How can a binder grip a surface that mixes oily patches with charges of both signs? That is the problem posed by a toxin from Robiginitomaculum sp., whose largely helical site sets isoleucine, valine and phenylalanine among lysines, arginine and acidic residues. The binder is a nanobody, numbered sequentially along its chain rather than by an antibody scheme. All structures here are models, and every effect on binding is a prediction drawn from them.

Target sequence: MVLNLKISDYAKSQIKGIADYGRKHWGELQSDEYVNDLFGVLEMLQQYPNAGRLFEYDWAHFVNEKIYLFPNNSHQIFYLVSENAVEIIAIGGSWQLPENVLP

Starting nanobody: QVKLEESGGGSVQTGGSLRLTCAASGRTLSNYSVGWFRQAPGKEREFVSGINGVIDLTGYADSVKGRFTISRDNAKNTVDLQMNSLKPEDTAIYYCAARGLGRLSRKAEDFDYWGQGTQVTVSS

Predicted structure:
């Protein structure tokens, strides 16, 4: 059974920022391939929601929710899992502290 | 499964404008990337423009940059291609195509769903 994939507006703006930065600095072809691979990871999390690990610290916007973290080579992906959905709540660089990535 | 239907094609003189619409049924386009491709007689199908429906990231072939604008309307479940300053070399059958989960591509083989096409003819 494949859960619904939801992407928050906050996460969408972060993905757009990654794409815009890449297009400016690496060119359209390479940036678009990177963005496509990122969406592939999100689709994998939709199919395998337990691929990430629990993010161990409480976070004010998500009190009483279990936040999952999946590290990708250059990025870290924060998401929630419910009965019927995987919700991507934030995406940032793997070098960034979670407090600078999470909303 | 998504079904796509193009409309808005026709004949116009050089310098004119047309607006093509790709309407979807069956599924919403909000998680899809949509591309416009065109094929002139005796030529291979070529990329014209595309939009990533998740983050509204757009792309254009060099030959149409500045003249064509792609846009999305989630409420109508449509993607439009506004074509301005048309030239005879823009004459072709225009196809819309879709692929899942925001994966923008310039390659026709990467798209899973295709419309039947709409003719655009630009006379000198």
């Amino acid at each position: 059974m494949v859960l619904n994939l939801k992407i928050s507006d906050y996460a969408k703006s972060q993905i757009k920022g990654i794409a815009d930065y890449g297009r400016k600095h690496w060119g359209e072809l390479q940036s678009d391939e990177y963005v496509n691979d990122l969406f592939g990871v999100l689709e994998m999390l939709q199919q395998y929601p337990n691929a990430g690990r629990l993010f161990e610290y409480d976070w004010a916007h998500f009190v009483n929710e279990k936040i999952y973290l999946f590290p990708n080579n250059s990025h870290q992906i924060f998401y929630l899992v419910s009965e019927n959905a995987v919700e991507i709540i934030a995406i940032g660089g793997s070098w960034q502290l979670p407090e600078n990535v999470l909303p | 499964q998504v079904k796509l239907e193009e409309s808005g094609g026709g004949s116009v003189q050089t310098g004119g404008s047309l607006r093509l619409t790709c309407a979807a049924s069956g599924r919403t386009l909000s998680n899809y990337s949509v591309g416009w491709f065109r094929q002139a007689p005796g030529k291979e199908r070529e990329f014209v423009s595309g939009i990533n429906g998740v983050i509204d990231l757009t792309g254009y072939a060099d030959s149409v940059k500045g003249r064509f604008t792609i846009s999305r309307d989630n409420a109508k479940n449509t993607v439009d291609l506004q074509m301005n300053s048309l030239k005879p070399e823009d004459t072709a059958i225009y196809y819309c195509a879709a692929r899942g989960l925001g994966r923008l591509s310039r390659k026709a083989e990467d798209f899973d769903y295709w419309g039947q096409g709409t003719q655009v003819t630009v006379s000198s």

At the outset, the binder's CDR2 lays V54, I55 and L57 across target K12, I15, K16, A19, R23 and F39. From CDR3, L101 rests on target L5, F39 and E43, L104 makes a backbone hydrogen bond to target N36, and R103 and R106 pair with target E43 and E28. Each trial mutates the template, meaning the best design so far.

Is the variant with G53L and L104V predicted to bind better than the starting template, worse, or the same? Better. Position 53 in CDR2 has no stable contact as either glycine or leucine, and position 104 in CDR3 keeps its backbone hydrogen bond to target N36, which needs no particular side chain. The contacts do not explain the gain, and both mutations enter the template.

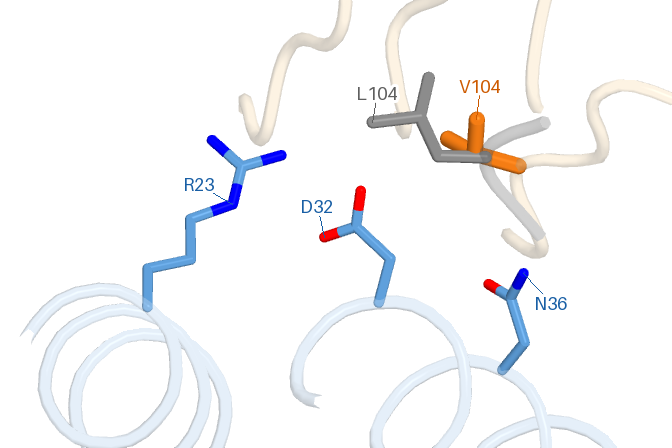
L104V near target R23, D32 and N36, with the old side chain gray, the new one orange and target residues blue. In every panel, a dashed line is a polar contact in that particular model; the text goes by what most predictions agree on, which may be fewer bonds.

Would I55L with S105G make predicted binding worse or better? Worse, so the template stands. Binder I55 nestles against target K12, I15, K16 and F39, and leucine, which branches farther from the backbone, loses K16. In CDR3, position 105 trades a glancing touch on target N36 for one on D32. A poorer fit at 55 is plausible, though the glycine may contribute.

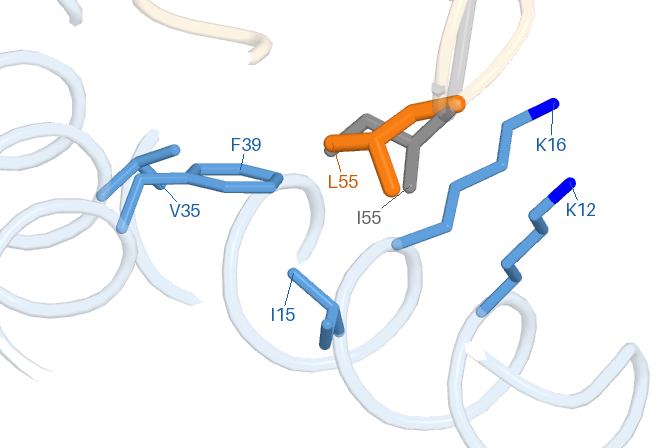
I55L with target K12, I15, K16, V35 and F39.

Does the model bind better with R99L? No, about the same, and R99 stays. Neither arginine nor leucine at this CDR3 position holds a contact with the target, which probably explains why removing the charge matters so little.

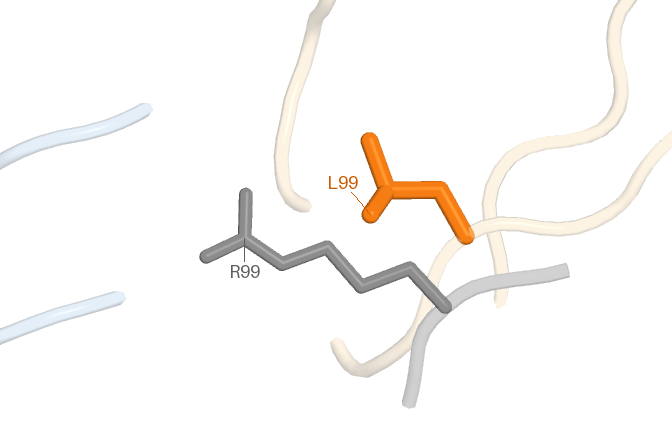
R99L, with no target residue near enough to be drawn.

How does I55D affect the modelled bound state? It is strongly destabilised, and the mutation is dropped. Isoleucine covers target I15, F39 and the hydrocarbon stems of K12 and K16, whereas the aspartate variant cannot be placed reliably at all. Nearby lysines might seem to welcome an acid, but burying a carboxylate against this oily patch probably costs too much lost hydration.

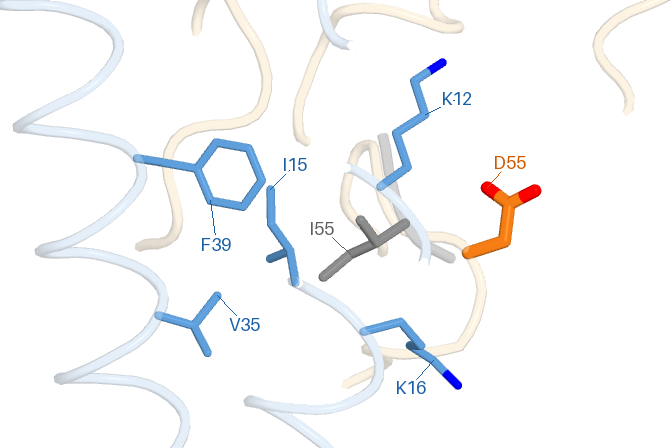
I55D laid onto the earlier design's pose, with target K12, I15, K16, V35 and F39.

Where does a variant with D56P and L57G stand against the template in predicted binding? Far below it, so neither is kept. In CDR2, D56 only grazes target K16, while L57 lies across K16, A19 and R23. After mutation there is no trustworthy pose. Glycine removes the leucine's packing surface and proline restricts the backbone, and either could be responsible.

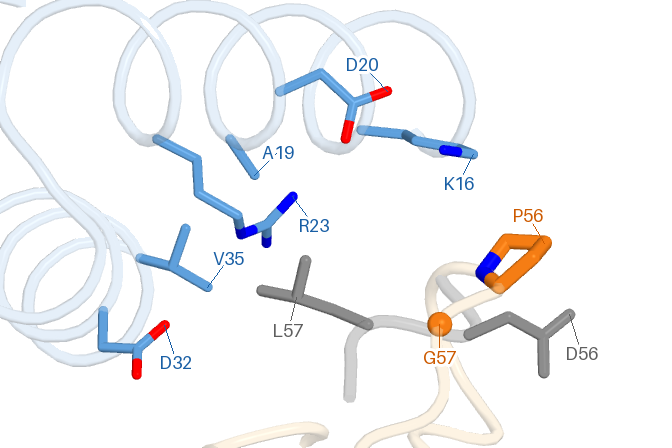
L57G and D56P with target K16, A19, D20 and R23.

Would L57E and R103K be expected to help or hurt? They hurt, and the template is unchanged. Binder E57 replaces leucine's packing with salt bridges to target K16 and R23, but sits near the like charge of D20. Binder K103 keeps the bridge to target E43 and touches F39. Elsewhere, binder N31 gains a hydrogen bond to the backbone of target L5, and I55 loses target K12. The new ion pairs may not repay the repulsion and lost packing.

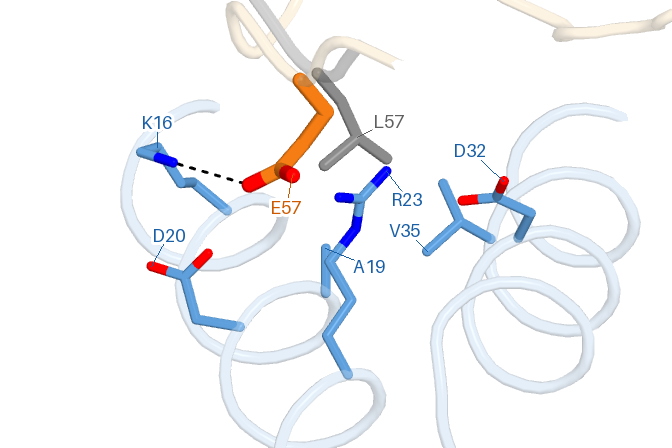
L57E with target K16, A19, D20 and R23.

Is binding predicted to improve with N31D and V104S? Yes, and both join the template. In CDR1, N31 only brushes target L5, and aspartate has no lasting contact. Serine at 104 preserves the backbone bond to target N36, while binder V54 slips off target K12. A small polar group may suit the polar surroundings of position 104, but the contacts neither account for the gain nor separate the mutations.

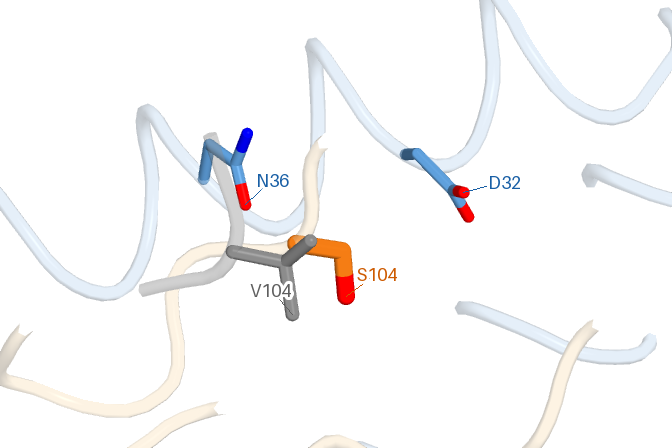
V104S with target D32 and N36.

What do I55P and S104V do to the predicted complex? They destabilise it greatly and are discarded. Proline at 55 keeps target K16 but loses K12 and I15, and its neighbour L57 lets go of target K16 and A19. Valine at 104 retains the backbone bond and adds packing on target N36, while binder L101 gains target I7 and loses E43. Since an earlier template accommodates V104, disruption of CDR2 by proline is the likelier main cause.

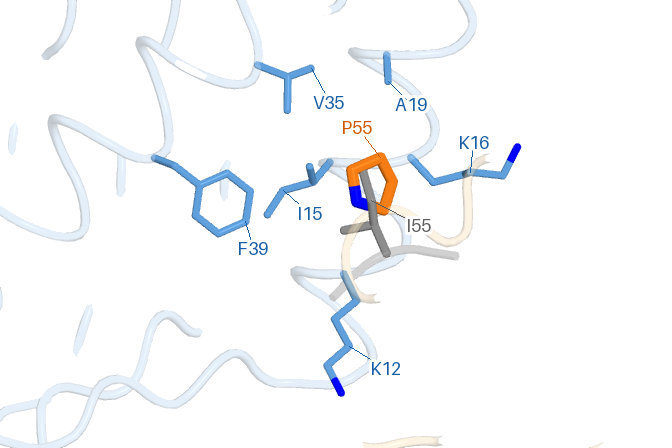
I55P with target K12, I15, K16, A19 and F39.

With S104T and R106G, is predicted binding better, worse or the same? Worse, so both are set aside. Threonine maintains the backbone bond to target N36, but glycine at 106 in CDR3 gives up the salt bridge to target E28. Binder V54 and R103 pick up target K12 and F39, respectively. The missing ion pair is the most evident cost, although it is not tested alone.

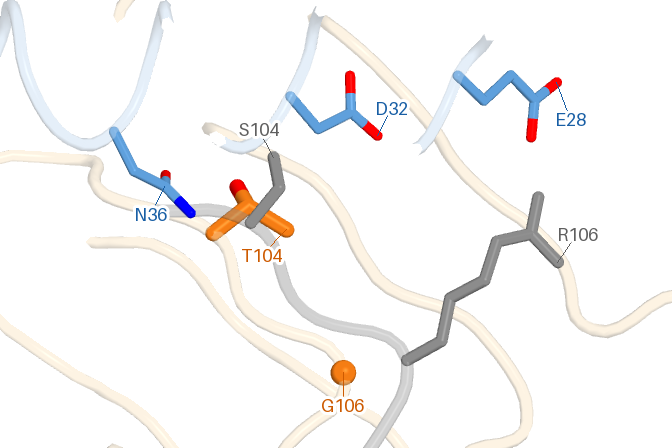
S104T and R106G with target E28, D32 and N36.

Would L57Y weaken or strengthen the modelled binding? It weakens it greatly, and leucine stays. Tyrosine still covers target K16, A19 and R23, and also packs against D20, hydrogen bonding to both its side chain and its backbone. Binder V54 gains target K12 and R103 gains F39, while I55 loses K12. The added contacts do not explain the result, though the bulky ring may unsettle the fit of CDR2. More contacts need not mean a better design.

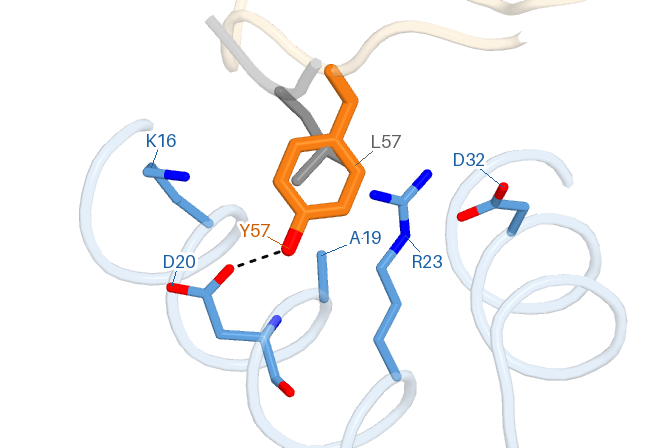
L57Y with target K16, A19, D20 and R23.

Do V54D and R103H give better predicted binding? No, far worse, and neither is retained. Binder D54 leaves target F39 for a salt bridge with K12. Binder H103 hydrogen bonds to target N36 but, being shorter than arginine and mostly neutral, loses the bridge to E43. The backbone bond from binder S104 to target N36 also disappears. One new ion pair apparently cannot offset losses in both loops.

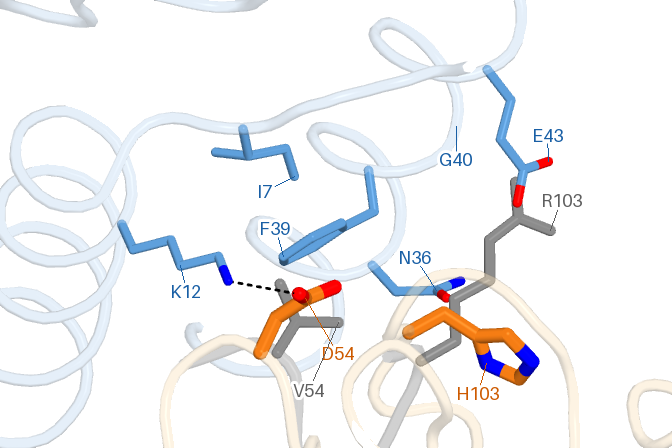
R103H and V54D with target K12, N36, F39 and E43.

How does the modelled bound state respond to N52S and L101P? It is severely destabilised, leaving the template as it is. Binder N52 in CDR2 just skims target F39, and L101 rests on F39 and E43. The variant has no dependable pose from which to read contacts. Proline may force CDR3 into an unsuitable shape, though a role for the serine cannot be excluded.

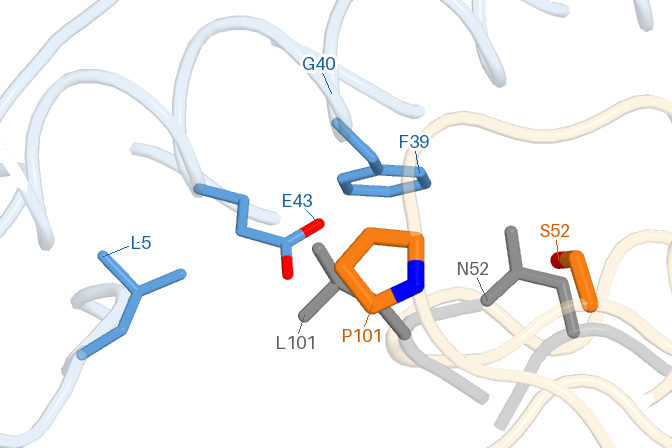
L101P and N52S with target L5, F39, G40 and E43.

How does the N52Q and V54I variant compare in predicted binding? It is about the same, and is not adopted. The longer glutamine settles against target F39, and isoleucine holds F39 while reaching K12. Binder L101, however, loses F39, so the packing may simply be redistributed.

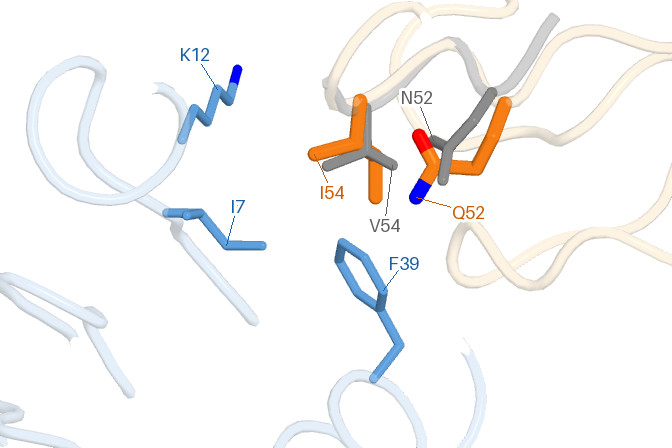
V54I and N52Q with target I7, K12 and F39.

Would L101T and S104P make the binder worse or better in the model? Worse, so the template holds. Threonine at 101 keeps target E43 but loses F39. Proline at 104 retains the backbone bond to target N36 and packs against V35 and N36. Binder R103 adds hydrogen bonds to target N36, and V54 regains K12. These contacts offer no clear explanation, although both new residues restrict the shapes CDR3 can take.

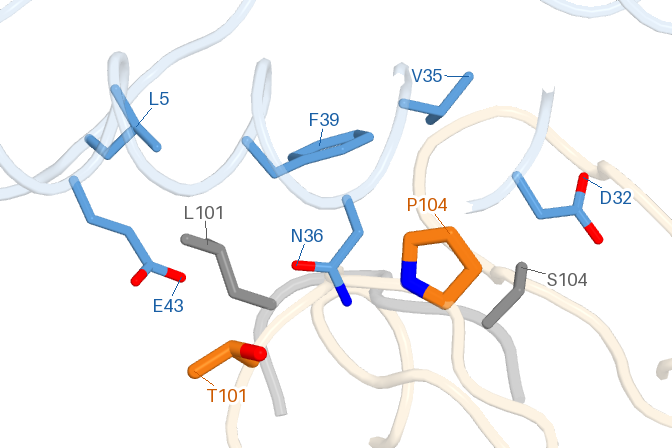
S104P and L101T with target V35, N36, F39 and E43.

Is the binder expected to do better with I55V and R103W? No, worse, and both are dropped. Valine at 55 meets the same target residues as isoleucine: K12, I15 and K16. Tryptophan at 103 forfeits the salt bridge to target E43 and makes only faint contact with N36, G40 and E43. The lost charge is the likelier cause, though valine's smaller surface could add to it.

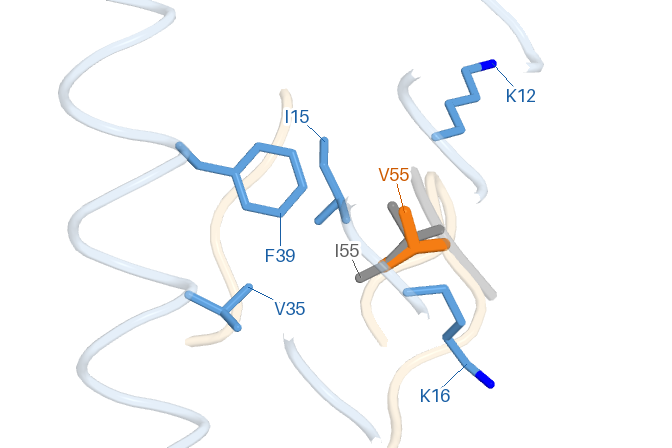
I55V with target K12, I15, K16, V35 and F39.

What is the impact of L101G on the modelled bound state? It is stabilised, and G101 enters the template. Leucine leans on target F39 and E43, while glycine hardly reaches either. This mutation comes alone, so the gain is its own, yet the contacts do not explain it. Glycine may let CDR3 relax into a shape that other residues hinder.

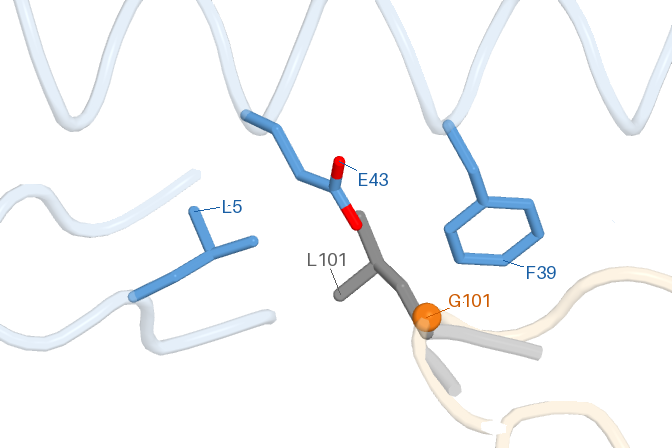
L101G with target L5, F39 and E43.

Is the L57I and R106F variant predicted to be better than this template, worse, or the same? Worse, and it is not carried forward. Isoleucine at 57 keeps target A19 and R23 but loses K16, and binder I55 loses target K12. Phenylalanine at 106 exchanges the salt bridge with target E28 for a slight touch on L29. Either loss could matter.

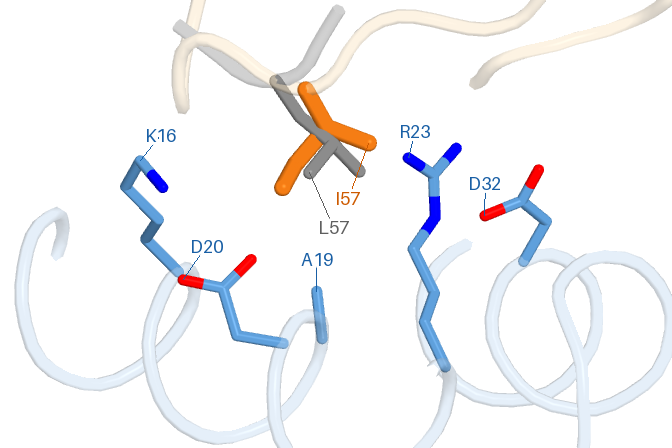
L57I with target K16, A19, D20 and R23.

Would V54I with S104L raise or lower predicted binding? Lower it, so the template stays. Binder I54 again adds target K12 to F39. Leucine at 104 keeps the backbone bond to target N36 but loses the contact that serine makes with D32 in this template, while binder K65 gains a salt bridge to target E28. Since V54I is part of an earlier neutral pair, suspicion falls on placing a large oily group beside the target's aspartate.

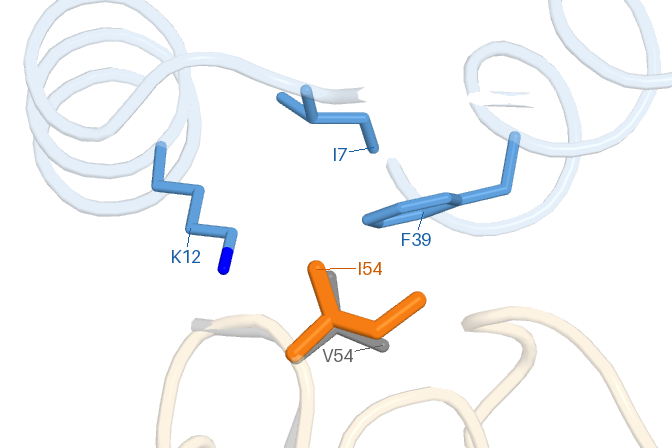
V54I with target I7, K12 and F39.

Do G101R and G102S improve the modelled binding? No, they worsen it and are left out. Both CDR3 glycines have only marginal contact with the target. Binder R101 forms a salt bridge with target E43, S102 packs against target F39, and V54 gains target K12. The contacts look favorable and do not explain the loss, but the loop may need glycine's backbone freedom.

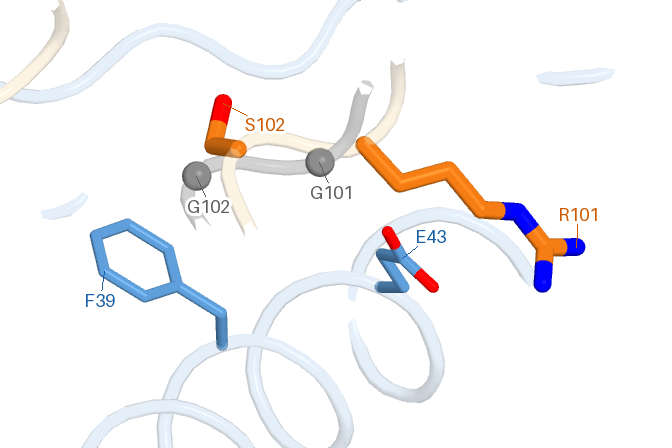
G101R and G102S with target F39 and E43.

The best design overall is the template left by L101G. It differs from the start by N31D, G53L, L101G and L104S, has a confidently modelled interface, and is predicted to bind far better.

Final nanobody: QVKLEESGGGSVQTGGSLRLTCAASGRTLSDYSVGWFRQAPGKEREFVSGINLVIDLTGYADSVKGRFTISRDNAKNTVDLQMNSLKPEDTAIYYCAARGGGRSSRKAEDFDYWGQGTQVTVSS

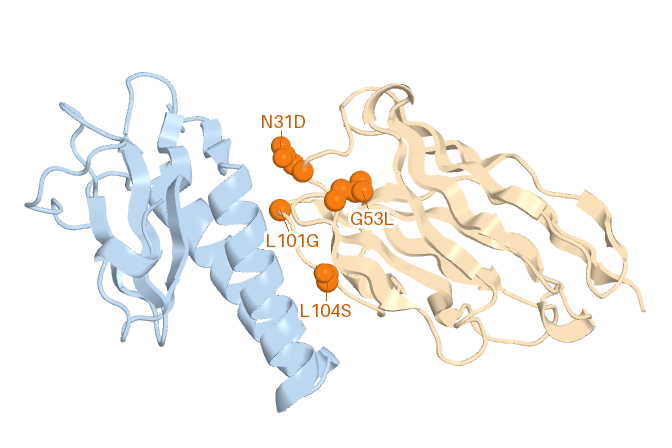
The whole final complex, with the target pale blue, the binder pale orange and side chains that differ from the start as orange spheres.

What, then, does this target want? The predictions favor moderately sized aliphatic side chains in CDR2: V54 on target F39, I55 on target K12, I15 and K16, and L57 on target K16, A19 and R23, with the backbone of binder T58 hydrogen bonded to that R23. Aspartate at 55 and tyrosine at 57 are each very costly alone, and variants with acids at 54 or 57 lose ground despite new salt bridges.

In CDR3, the predictions favor arginines at 103 and 106, paired with target E43 and E28. Every variant replacing either fares worse, though always alongside another mutation. They also favor glycine at 101 and a small polar serine at 104, lying against target D32 while its backbone bonds to N36. Binder D31 and L53 arrive in improving pairs, with no demonstrated role of their own. The models argue against prolines in these loops, and against adding bulk or charge merely to collect contacts.